Client: The target is the Immunity protein Imm33 domain-containing protein, from Bacteria, and the binder is a nanobody.
Target sequence: MAKKIFKLSADEIVSFVPGYGGCIASDRITVDGAPVGYMYRDAPFRPEDSGWCFLAGDEDEAYMADETKHEVYDVNTIANYDPDIVPFLDAEEGSHFARDEDGIFQPVEEDDEEEGDD
Starting nanobody, numbered like the target straight along its chain: QVQLQESGGGLVQPGGSLRLSCAASGSISRILSVGWYRQTPGNQRELVATIRVAGLTAYADSLKGRFTISRENAENTVYLQMNSLKPEDTAIYYCKYSTILSLFSVADYWGQGTQVTVSS

Backbone model:
């Protein structure tokens, strides 16, 4: 059984933004302590699924595909790791954000939303 | 450039099974999600199943374990195993890959669709 040592203990997680539901986050954030560098919201299937995914932004394809390098968390937990995500949590499904060189989250546009086949 | 090719659709009796495939040609990396959507005439596309980052899967509640999404990383191919098919599953099925091109550019790639028809 793989055992991870998280940067924040359960005692360090406070109720900051409860009620958003579950999300996926990279171990780069919760284990290695990197800030969130890329975040995006997929369509949730149910109320307990926020649709959010949080990445450091430096994960290569092998890391991103490795299920052992990620976990499901409450969104509140990831907000404790990086409070800068909080203003974006109500963004609509399909939203993507990345930090620029000044550390500010900026929208990322989907280039193929032009409705080509519709 | 990336092109997606769906296959495996067709006509099947109620209670039958089909396995859809979606093969990606070209170089795809940094995949945020892959998934299957379906669309009936006069309606919007609806999500069927996704594989999110790390291989974690999610399904629309209406499927109740009848469909299974899977992914073969070596060939960059995603599958949808559809069991216990019902007439209401009749639709055009589309695959979608969502990928990072750069930190400020993301691309969605859609297949052309494959028809699934469940008829008694």
């Amino acid at each position: 059984m793989a055992k991870k040592i998280f940067k924040l203990s359960a005692d360090e997680i406070v109720s900051f933004v409860p009620g958003y539901g579950g999300c996926i986050a990279s171990d780069r954030i919760t284990v290695d302590g990197a800030p969130v560098g890329y975040m995006y919201r997929d369509a949730p299937f149910r109320p307990e699924d926020s649709g959010w995914c949080f990445l450091a932004g430096d994960e290569d394809e092998a890391y991103m595909a490795d299920e052992t390098k990620h976990e499901v968390y409450d969104v509140n937990t990831i907000a404790n790791y990086d409070p800068d995500i909080v203003p974006f949590l109500d963004a609509e499904e399909g939203s993507h954000f990345a930090r620029d060189e000044d550390g500010i989250f900026q929208p990322v546009e989907e280039d193929d939303e032009e409705e080509g086949d519709d | 450039q990336v092109q997606l090719q769906e296959s495996g659709g067709g006509l099947v009796q109620p209670g039958g099974s089909l396995r859809l495939s979606c093969a990606a040609s070209g170089s795809i990396s940094r995949i945020l999600s892959v998934g299957w959507y379906r669309q009936t005439p006069g309606n919007q596309r609806e999500l069927v199943a996704t594989i999110r980052v790390a291989g974690l899967t999610a399904y629309a509640d209406s499927l109740k374990g009848r469909f299974t999404i899977s992914r073969e990383n070596a060939e960059n191919t995603v599958y949808l195993q559809m069991n216990s098919l019902k007439p209401e599953d009749t639709a055009i099925y589309y695959c979608k890959y969502s990928t990072i091109l750069s930190l400020f550019s993301v691309a969605d790639y859609w297949g052309q669709g494959t028809q699934v028809t469940v008829s008694s």

Consultant: Every structure and every change in binding discussed here is computed; none of it has been measured.

Client: The first step is A54Y. What does the binder's A54 do before the change?

Consultant: It sits in CDR2, where its small side chain rests against the target's H70. With tyrosine there, predicted affinity is far lower, so the starting design stays the incumbent. The model cannot place Y54 with any confidence, so there are no new contacts to read. A likely reason is size: a large aromatic ring replaces a single methyl group where there may be little room.

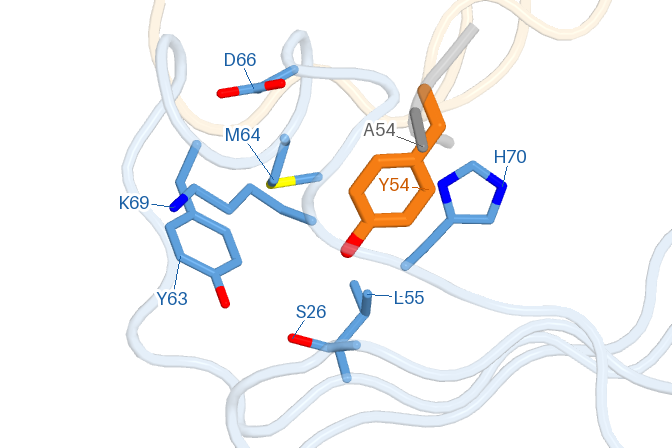
Close-up of A54Y, with the old side chain in gray, the new one in orange and target residues, including M64, K69 and H70, in blue. Throughout, dashed lines are the polar contacts of just the one model drawn; only those that persist from model to model count as bonds in the text.

Client: Next is F104L, in CDR3. What is the phenylalanine touching?

Consultant: F104 lies against the target's A98, R99, D100 and Q106. The calculation sees essentially no difference with leucine, and the incumbent is kept. L104 still meets A98 and Q106, and its backbone now pairs with the backbone of the target's E109. Leucine is also greasy, which may be why the smaller side chain costs nothing noticeable.

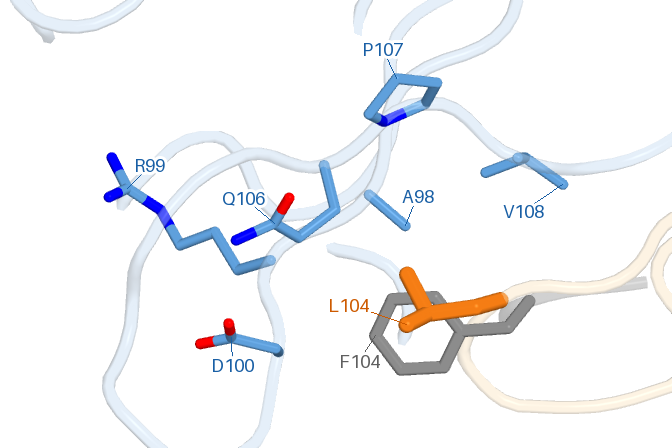
Close-up of F104L beside the target's A98, R99, D100, Q106, P107 and V108.

Client: Then L32Y, in CDR1. What would be given up there?

Consultant: L32 sits against two target tyrosines, Y38 and Y40, and its backbone hydrogen-bonds to Y40. The replacement ranks level with the incumbent in the prediction, so it is not carried forward. Y32 keeps touching Y40, loses the backbone bond, and gains both contact and a hydrogen bond with the target's H96. Nearby, the binder's L103 moves against Y38 and G57. Tyrosine is both greasy and polar, so the new bond may make up for what is lost.

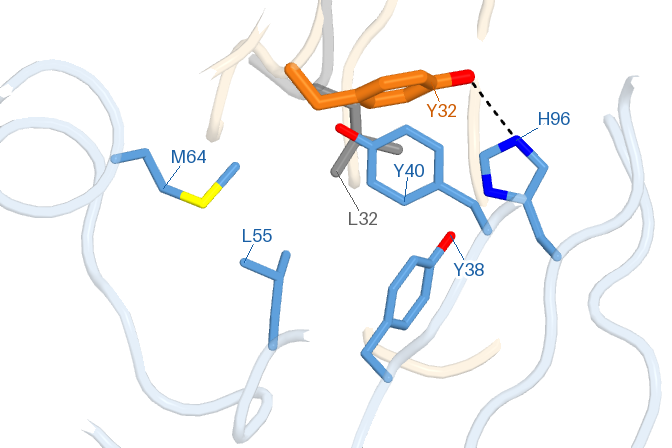
Close-up of L32Y with the target's Y38, Y40, L55, M64 and H96.

Client: V106R puts a charged residue into CDR3. What does the valine do?

Consultant: V106 touches the target's H96, V108 and E110, and its backbone pairs with the backbones of E109 and D111. With arginine, the modelled interaction gets far stronger, and V106R becomes part of the new incumbent. R106 keeps the valine's neighbors and adds a side-chain hydrogen bond to the backbone of V108. The backbone pairing with D111 remains, while the one with E109 is no longer seen. The probable reason is charge: a positive side chain suits a stretch of target containing E109, E110 and D111.

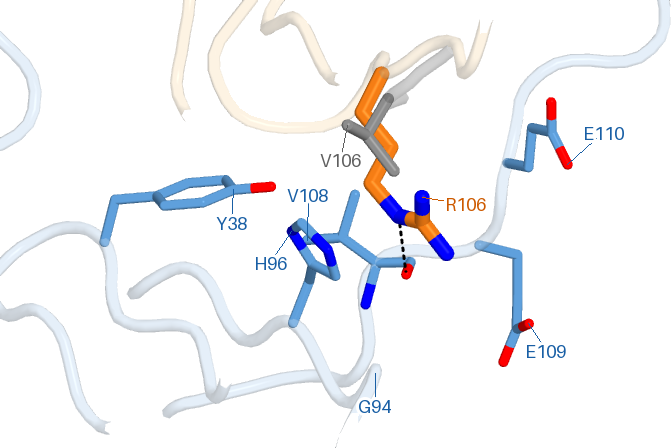
Close-up of V106R near the target's Y38, G94, H96, V108, E109 and E110.

Client: With R106 in place, the next step pairs I28Y + L32N, both in CDR1. What do the old residues contribute?

Consultant: I28 only grazes the target's E61, while L32 still lies against Y38 and Y40 and holds its backbone bond to Y40. The pair comes out behind in the prediction, and the incumbent stands. Y28 makes no more of E61 than isoleucine did. N32 keeps the backbone bond and touches Y40, but loses Y38. A polar asparagine may suit this greasy spot less well than leucine, though the pair cannot show which replacement is responsible.

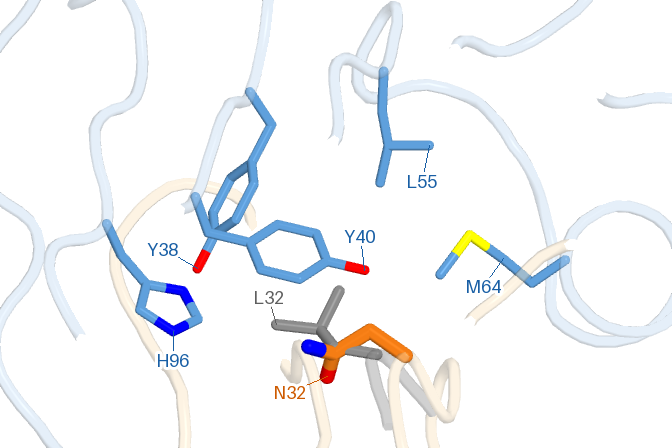
Close-up of L32N with the target's Y38, Y40, L55, M64 and H96.

Client: S105R, beside the new arginine in CDR3: what does the serine offer?

Consultant: S105 has a hydrogen bond to the target's D111. Putting arginine there leaves predicted affinity about where it was, and the serine is retained. R105 forms a salt bridge with D111, exactly what opposite charges should do. That it brings no visible gain may reflect the cost of drawing charged groups partly out of water.

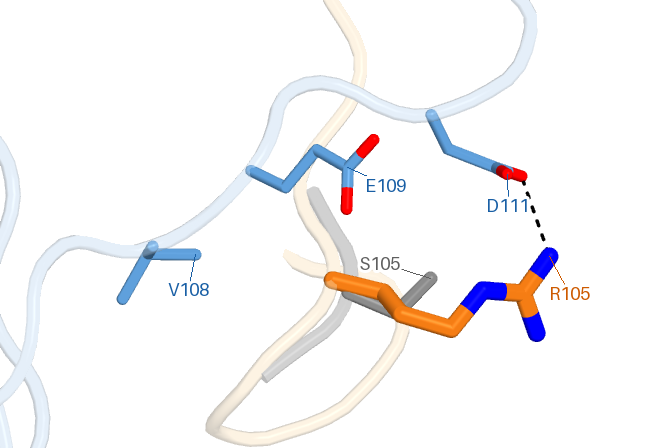
Close-up of S105R with the target's V108, E109 and D111.

Client: Now R30T, in CDR1. How is that arginine used?

Consultant: R30 reaches across the target's D60, E61 and M64, and its side chain hydrogen-bonds to the backbone of G57. Threonine in its place is strongly disfavored by the calculation, so R30 stays in the incumbent. T30 touches only M64. The simplest inference is length: threonine is too short to cover what arginine covers.

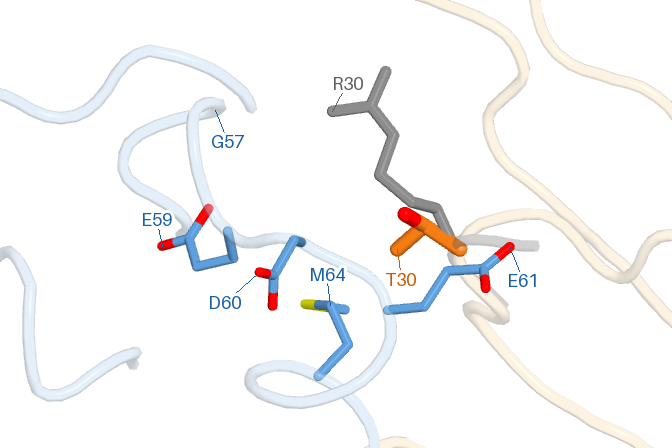
Close-up of R30T with the target's G57, E59, D60, E61 and M64.

Client: The next step joins I28L, in CDR1, with S98V, in CDR3. Do those residues matter to the interface?

Consultant: Neither does much directly: I28 brushes the target's E61 and S98 brushes H96. Even so, the double replacement ranks worse than the incumbent and is dropped. L28 and V98 have the same slight contacts as their predecessors, and the one loss recorded elsewhere is F104's touch on the target's V108. The contacts do not really explain this result, nor do they say which replacement matters more.

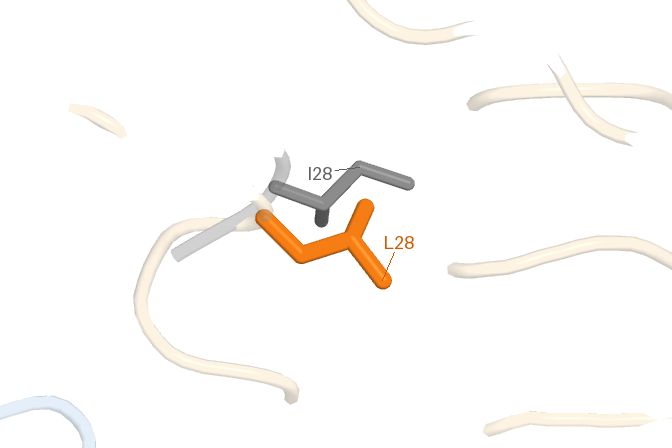
Close-up of I28L, where no target residue is close enough to be drawn.

Client: Back to position 104, this time with F104R. What surrounds the phenylalanine in the current incumbent?

Consultant: The target's A98, R99, D100, Q106 and V108. The prediction puts arginine on a par with phenylalanine, so nothing changes in the incumbent. R104 has only light contact with R99, D100, V108 and E109, while the neighboring R106 regains a backbone pairing with E109. That regained bond may offset the lost contact.

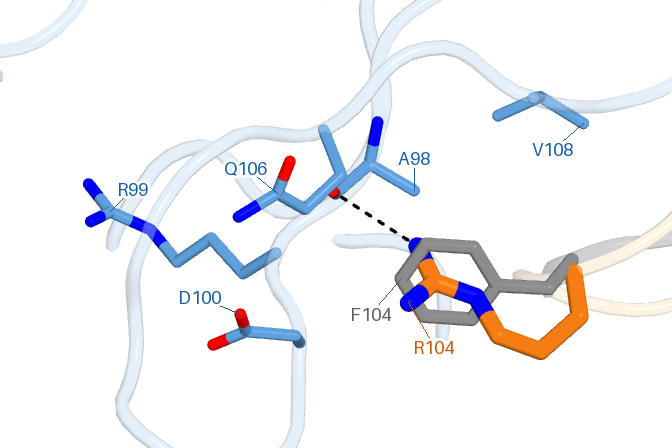
Close-up of F104R with the target's A98, R99, D100, Q106 and V108.

Client: D108H is also in CDR3. Isn't that aspartate close to a residue of its own charge?

Consultant: Yes, it sits against the target's E110, also negative, while its backbone hydrogen-bonds to that same residue. Histidine lowers predicted affinity, and the aspartate is kept. H108 still has a hydrogen bond to E110, but the backbone bond and the close contact are gone. Easing a clash of like charges might have been expected to help, so charge alone does not explain this outcome.

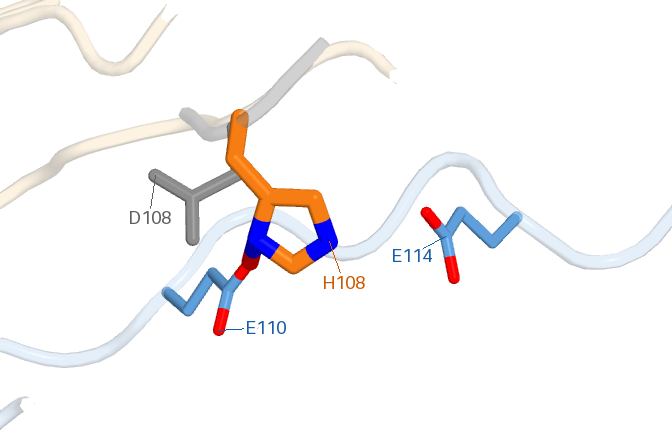
Close-up of D108H with the target's E110 and E114.

Client: A54K returns to CDR2, where the alanine touches H70. What does a long, positive side chain do there?

Consultant: The modelled interaction becomes far weaker, and A54 remains. This is despite K54 forming a salt bridge with the target's E71 and lying against I24, H70 and E71. More contact has not meant stronger predicted binding. As with tyrosine, bulk is the likely problem, since both side chains are much larger than alanine's.

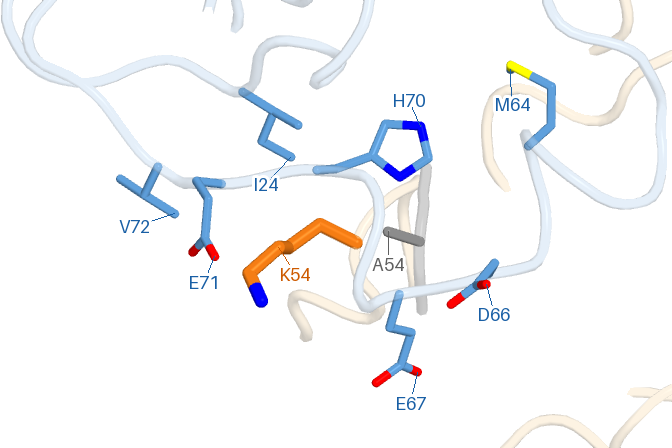
Close-up of A54K with target residues including I24, M64, H70 and E71.

Client: F104D now places a negative charge where the phenylalanine meets A98, R99, D100, Q106 and V108. How does it fare?

Consultant: It ranks about even with the incumbent, which is left as it is. D104 merely skims the target's V108 and E109, and R106 again pairs with E109 through the backbone. Since leucine, arginine and aspartate all come out level with phenylalanine, this position probably contributes little through its side chain.

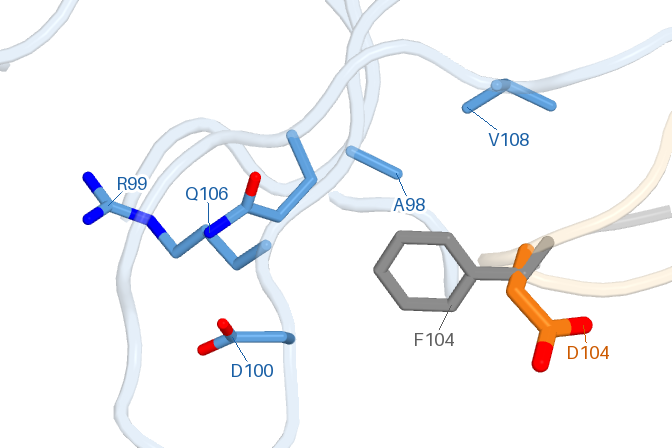
Close-up of F104D with the target's A98, R99, D100, Q106 and V108.

Client: A58D is in CDR2. What is the alanine's partner?

Consultant: The target's F45, which it touches with its small side chain. Predicted affinity holds steady with aspartate, so A58 is retained. D58 still meets F45 and adds a salt bridge with the target's R46, but it also comes near D49, which is negative too. The attraction and the repulsion may roughly cancel.

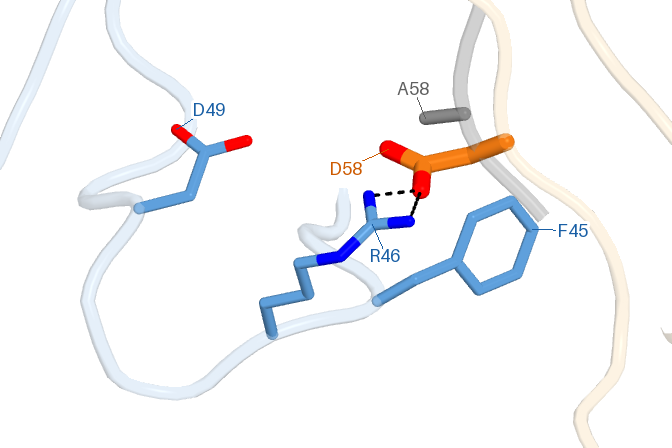
Close-up of A58D with the target's F45, R46 and D49.

Client: A54G + L56I changes two CDR2 residues together. What are they touching?

Consultant: A54 touches the target's H70, and L56 lies against I24. Together the replacements come out ahead in the prediction, by a clear margin though not a huge one, and both enter the incumbent. G54 pairs backbone to backbone with the target's M64, and I56 reaches V72 as well as I24. Nearby, T50 gains a hydrogen bond to D42, while R52 and V53 touch C53. Glycine is smaller still than alanine, which fits the trouble seen with large side chains, but the gain belongs to the pair.

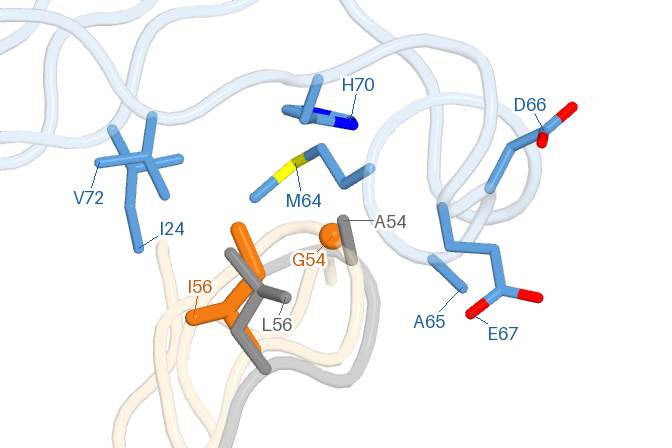
Close-up of A54G + L56I with target residues including I24, M64, H70 and V72.

Client: On this new incumbent, L32I swaps one greasy residue for another. What is at stake in CDR1?

Consultant: The same contacts as before: the target's Y38 and Y40, plus the backbone bond to Y40. Isoleucine is disfavored by the calculation, and leucine stays. I32 keeps the backbone bond and Y40, picks up M64 and loses Y38. The two side chains are equally greasy, so shape is the likelier cause: isoleucine branches closer to the backbone.

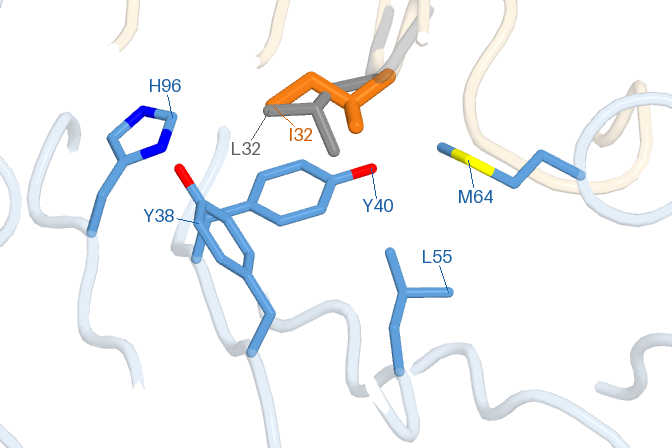
Close-up of L32I with the target's Y38, Y40, L55, M64 and H96.

Client: Next comes V53F + G54R, again in CDR2. What do the valine and the new glycine hold?

Consultant: V53 nestles among the target's I24, C53, L55 and H70, and G54 has its backbone pairing with M64. The pair ranks far below the incumbent and is not adopted. Neither new side chain can be placed reliably, so the lost contacts cannot be compared one by one. Both replacements add a lot of bulk, a plausible cause, but the step does not separate them.

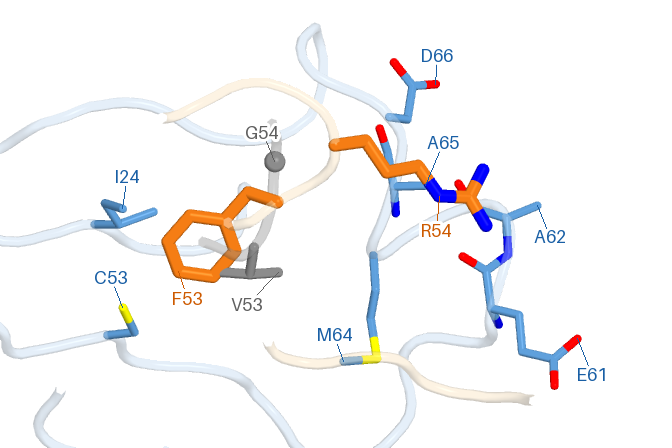
V53F + G54R laid onto the earlier design's pose, with the target's I24, C53, E61, A62, M64, A65 and D66.

Client: R30I + S105R revisits two positions. What do the old residues do now?

Consultant: R30 lies along the target's D60, E61 and M64, with side-chain hydrogen bonds to the backbones of G57 and E59. S105 only skims V108, E109 and D111. The calculation finds no real change, and the incumbent keeps both old residues. I30 loses the hydrogen bonds but still covers D60, E61 and M64, while R105 forms its salt bridge with D111. Isoleucine is bulkier than threonine, so coverage may matter more at position 30 than charge, with the caution that two replacements came together.

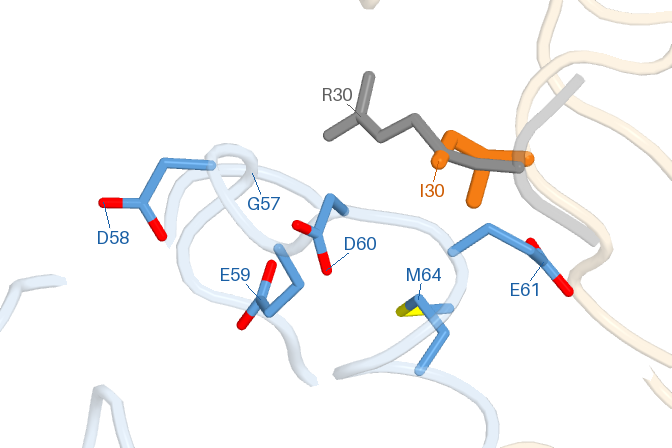
Close-up of R30I with the target's G57, D58, E59, D60, E61 and M64.

Client: And L103F + D108N, both in CDR3?

Consultant: L103 rests against the target's A98. D108 touches E110 and bonds to it through its backbone, despite the shared charge. The double replacement ranks worse, so the incumbent is unchanged. F103 finds no lasting contact with the target, and N108 keeps only a hydrogen bond to E110. Phenylalanine may be too large to settle where leucine does, but the loss cannot be assigned to either residue.

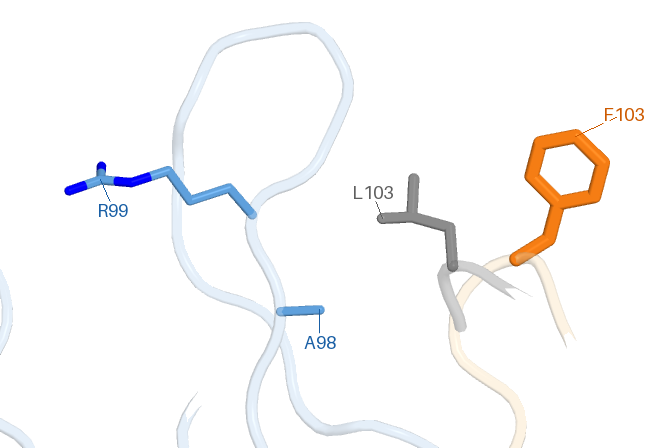
Close-up of L103F with the target's A98 and R99.

Client: Which design is the overall best?

Consultant: The one carrying V106R, A54G and L56I. It ranks far better than the starting design in the prediction.
Final sequence: QVQLQESGGGLVQPGGSLRLSCAASGSISRILSVGWYRQTPGNQRELVATIRVGGITAYADSLKGRFTISRENAENTVYLQMNSLKPEDTAIYYCKYSTILSLFSRADYWGQGTQVTVSS

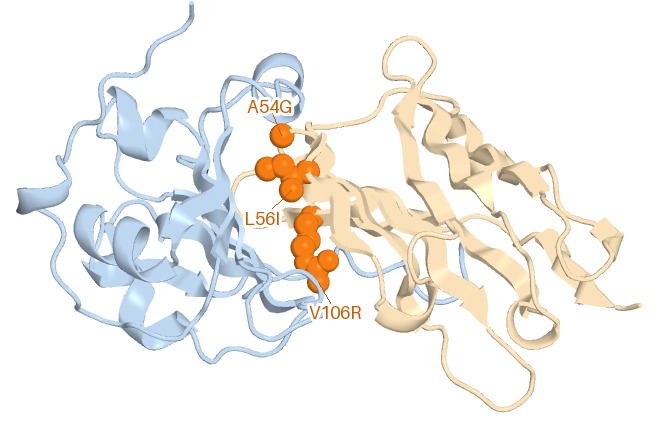
The whole final complex, with the target in pale blue, the binder in pale orange and the side chains that differ from the start as orange spheres.

Client: What, then, does this target want from a binder?

Consultant: The predictions favor a positive side chain at position 106, facing the target's acidic E109 to D111 stretch; arginine there gives the largest gain from a single replacement. At 54 they favor something very small: tyrosine and lysine each fare far worse than alanine, while glycine does well alongside I56. Position 30 seems to need a side chain big enough to cover D60, E61 and M64. Arginine does this, threonine does not, and isoleucine may.

Position 32 suits leucine against Y38 and Y40. Tyrosine is tolerated, isoleucine is worse, and asparagine is doubtful. V53 and I56 fill a mostly greasy patch around I24, though each was changed only with a partner. Aspartate is favored at 108 for reasons the contacts leave unclear, and leucine looks sensible at 103. R52, which bridges to D42 and D49, and L47, which meets F45, also belong to the modelled interface but were never varied.

Positions 58, 104 and 105 look forgiving. What the predictions advise against is bulk at 54, a short side chain at 30, and trust in a salt bridge for its own sake: those formed by K54, R105 and D58 bring no predicted gain.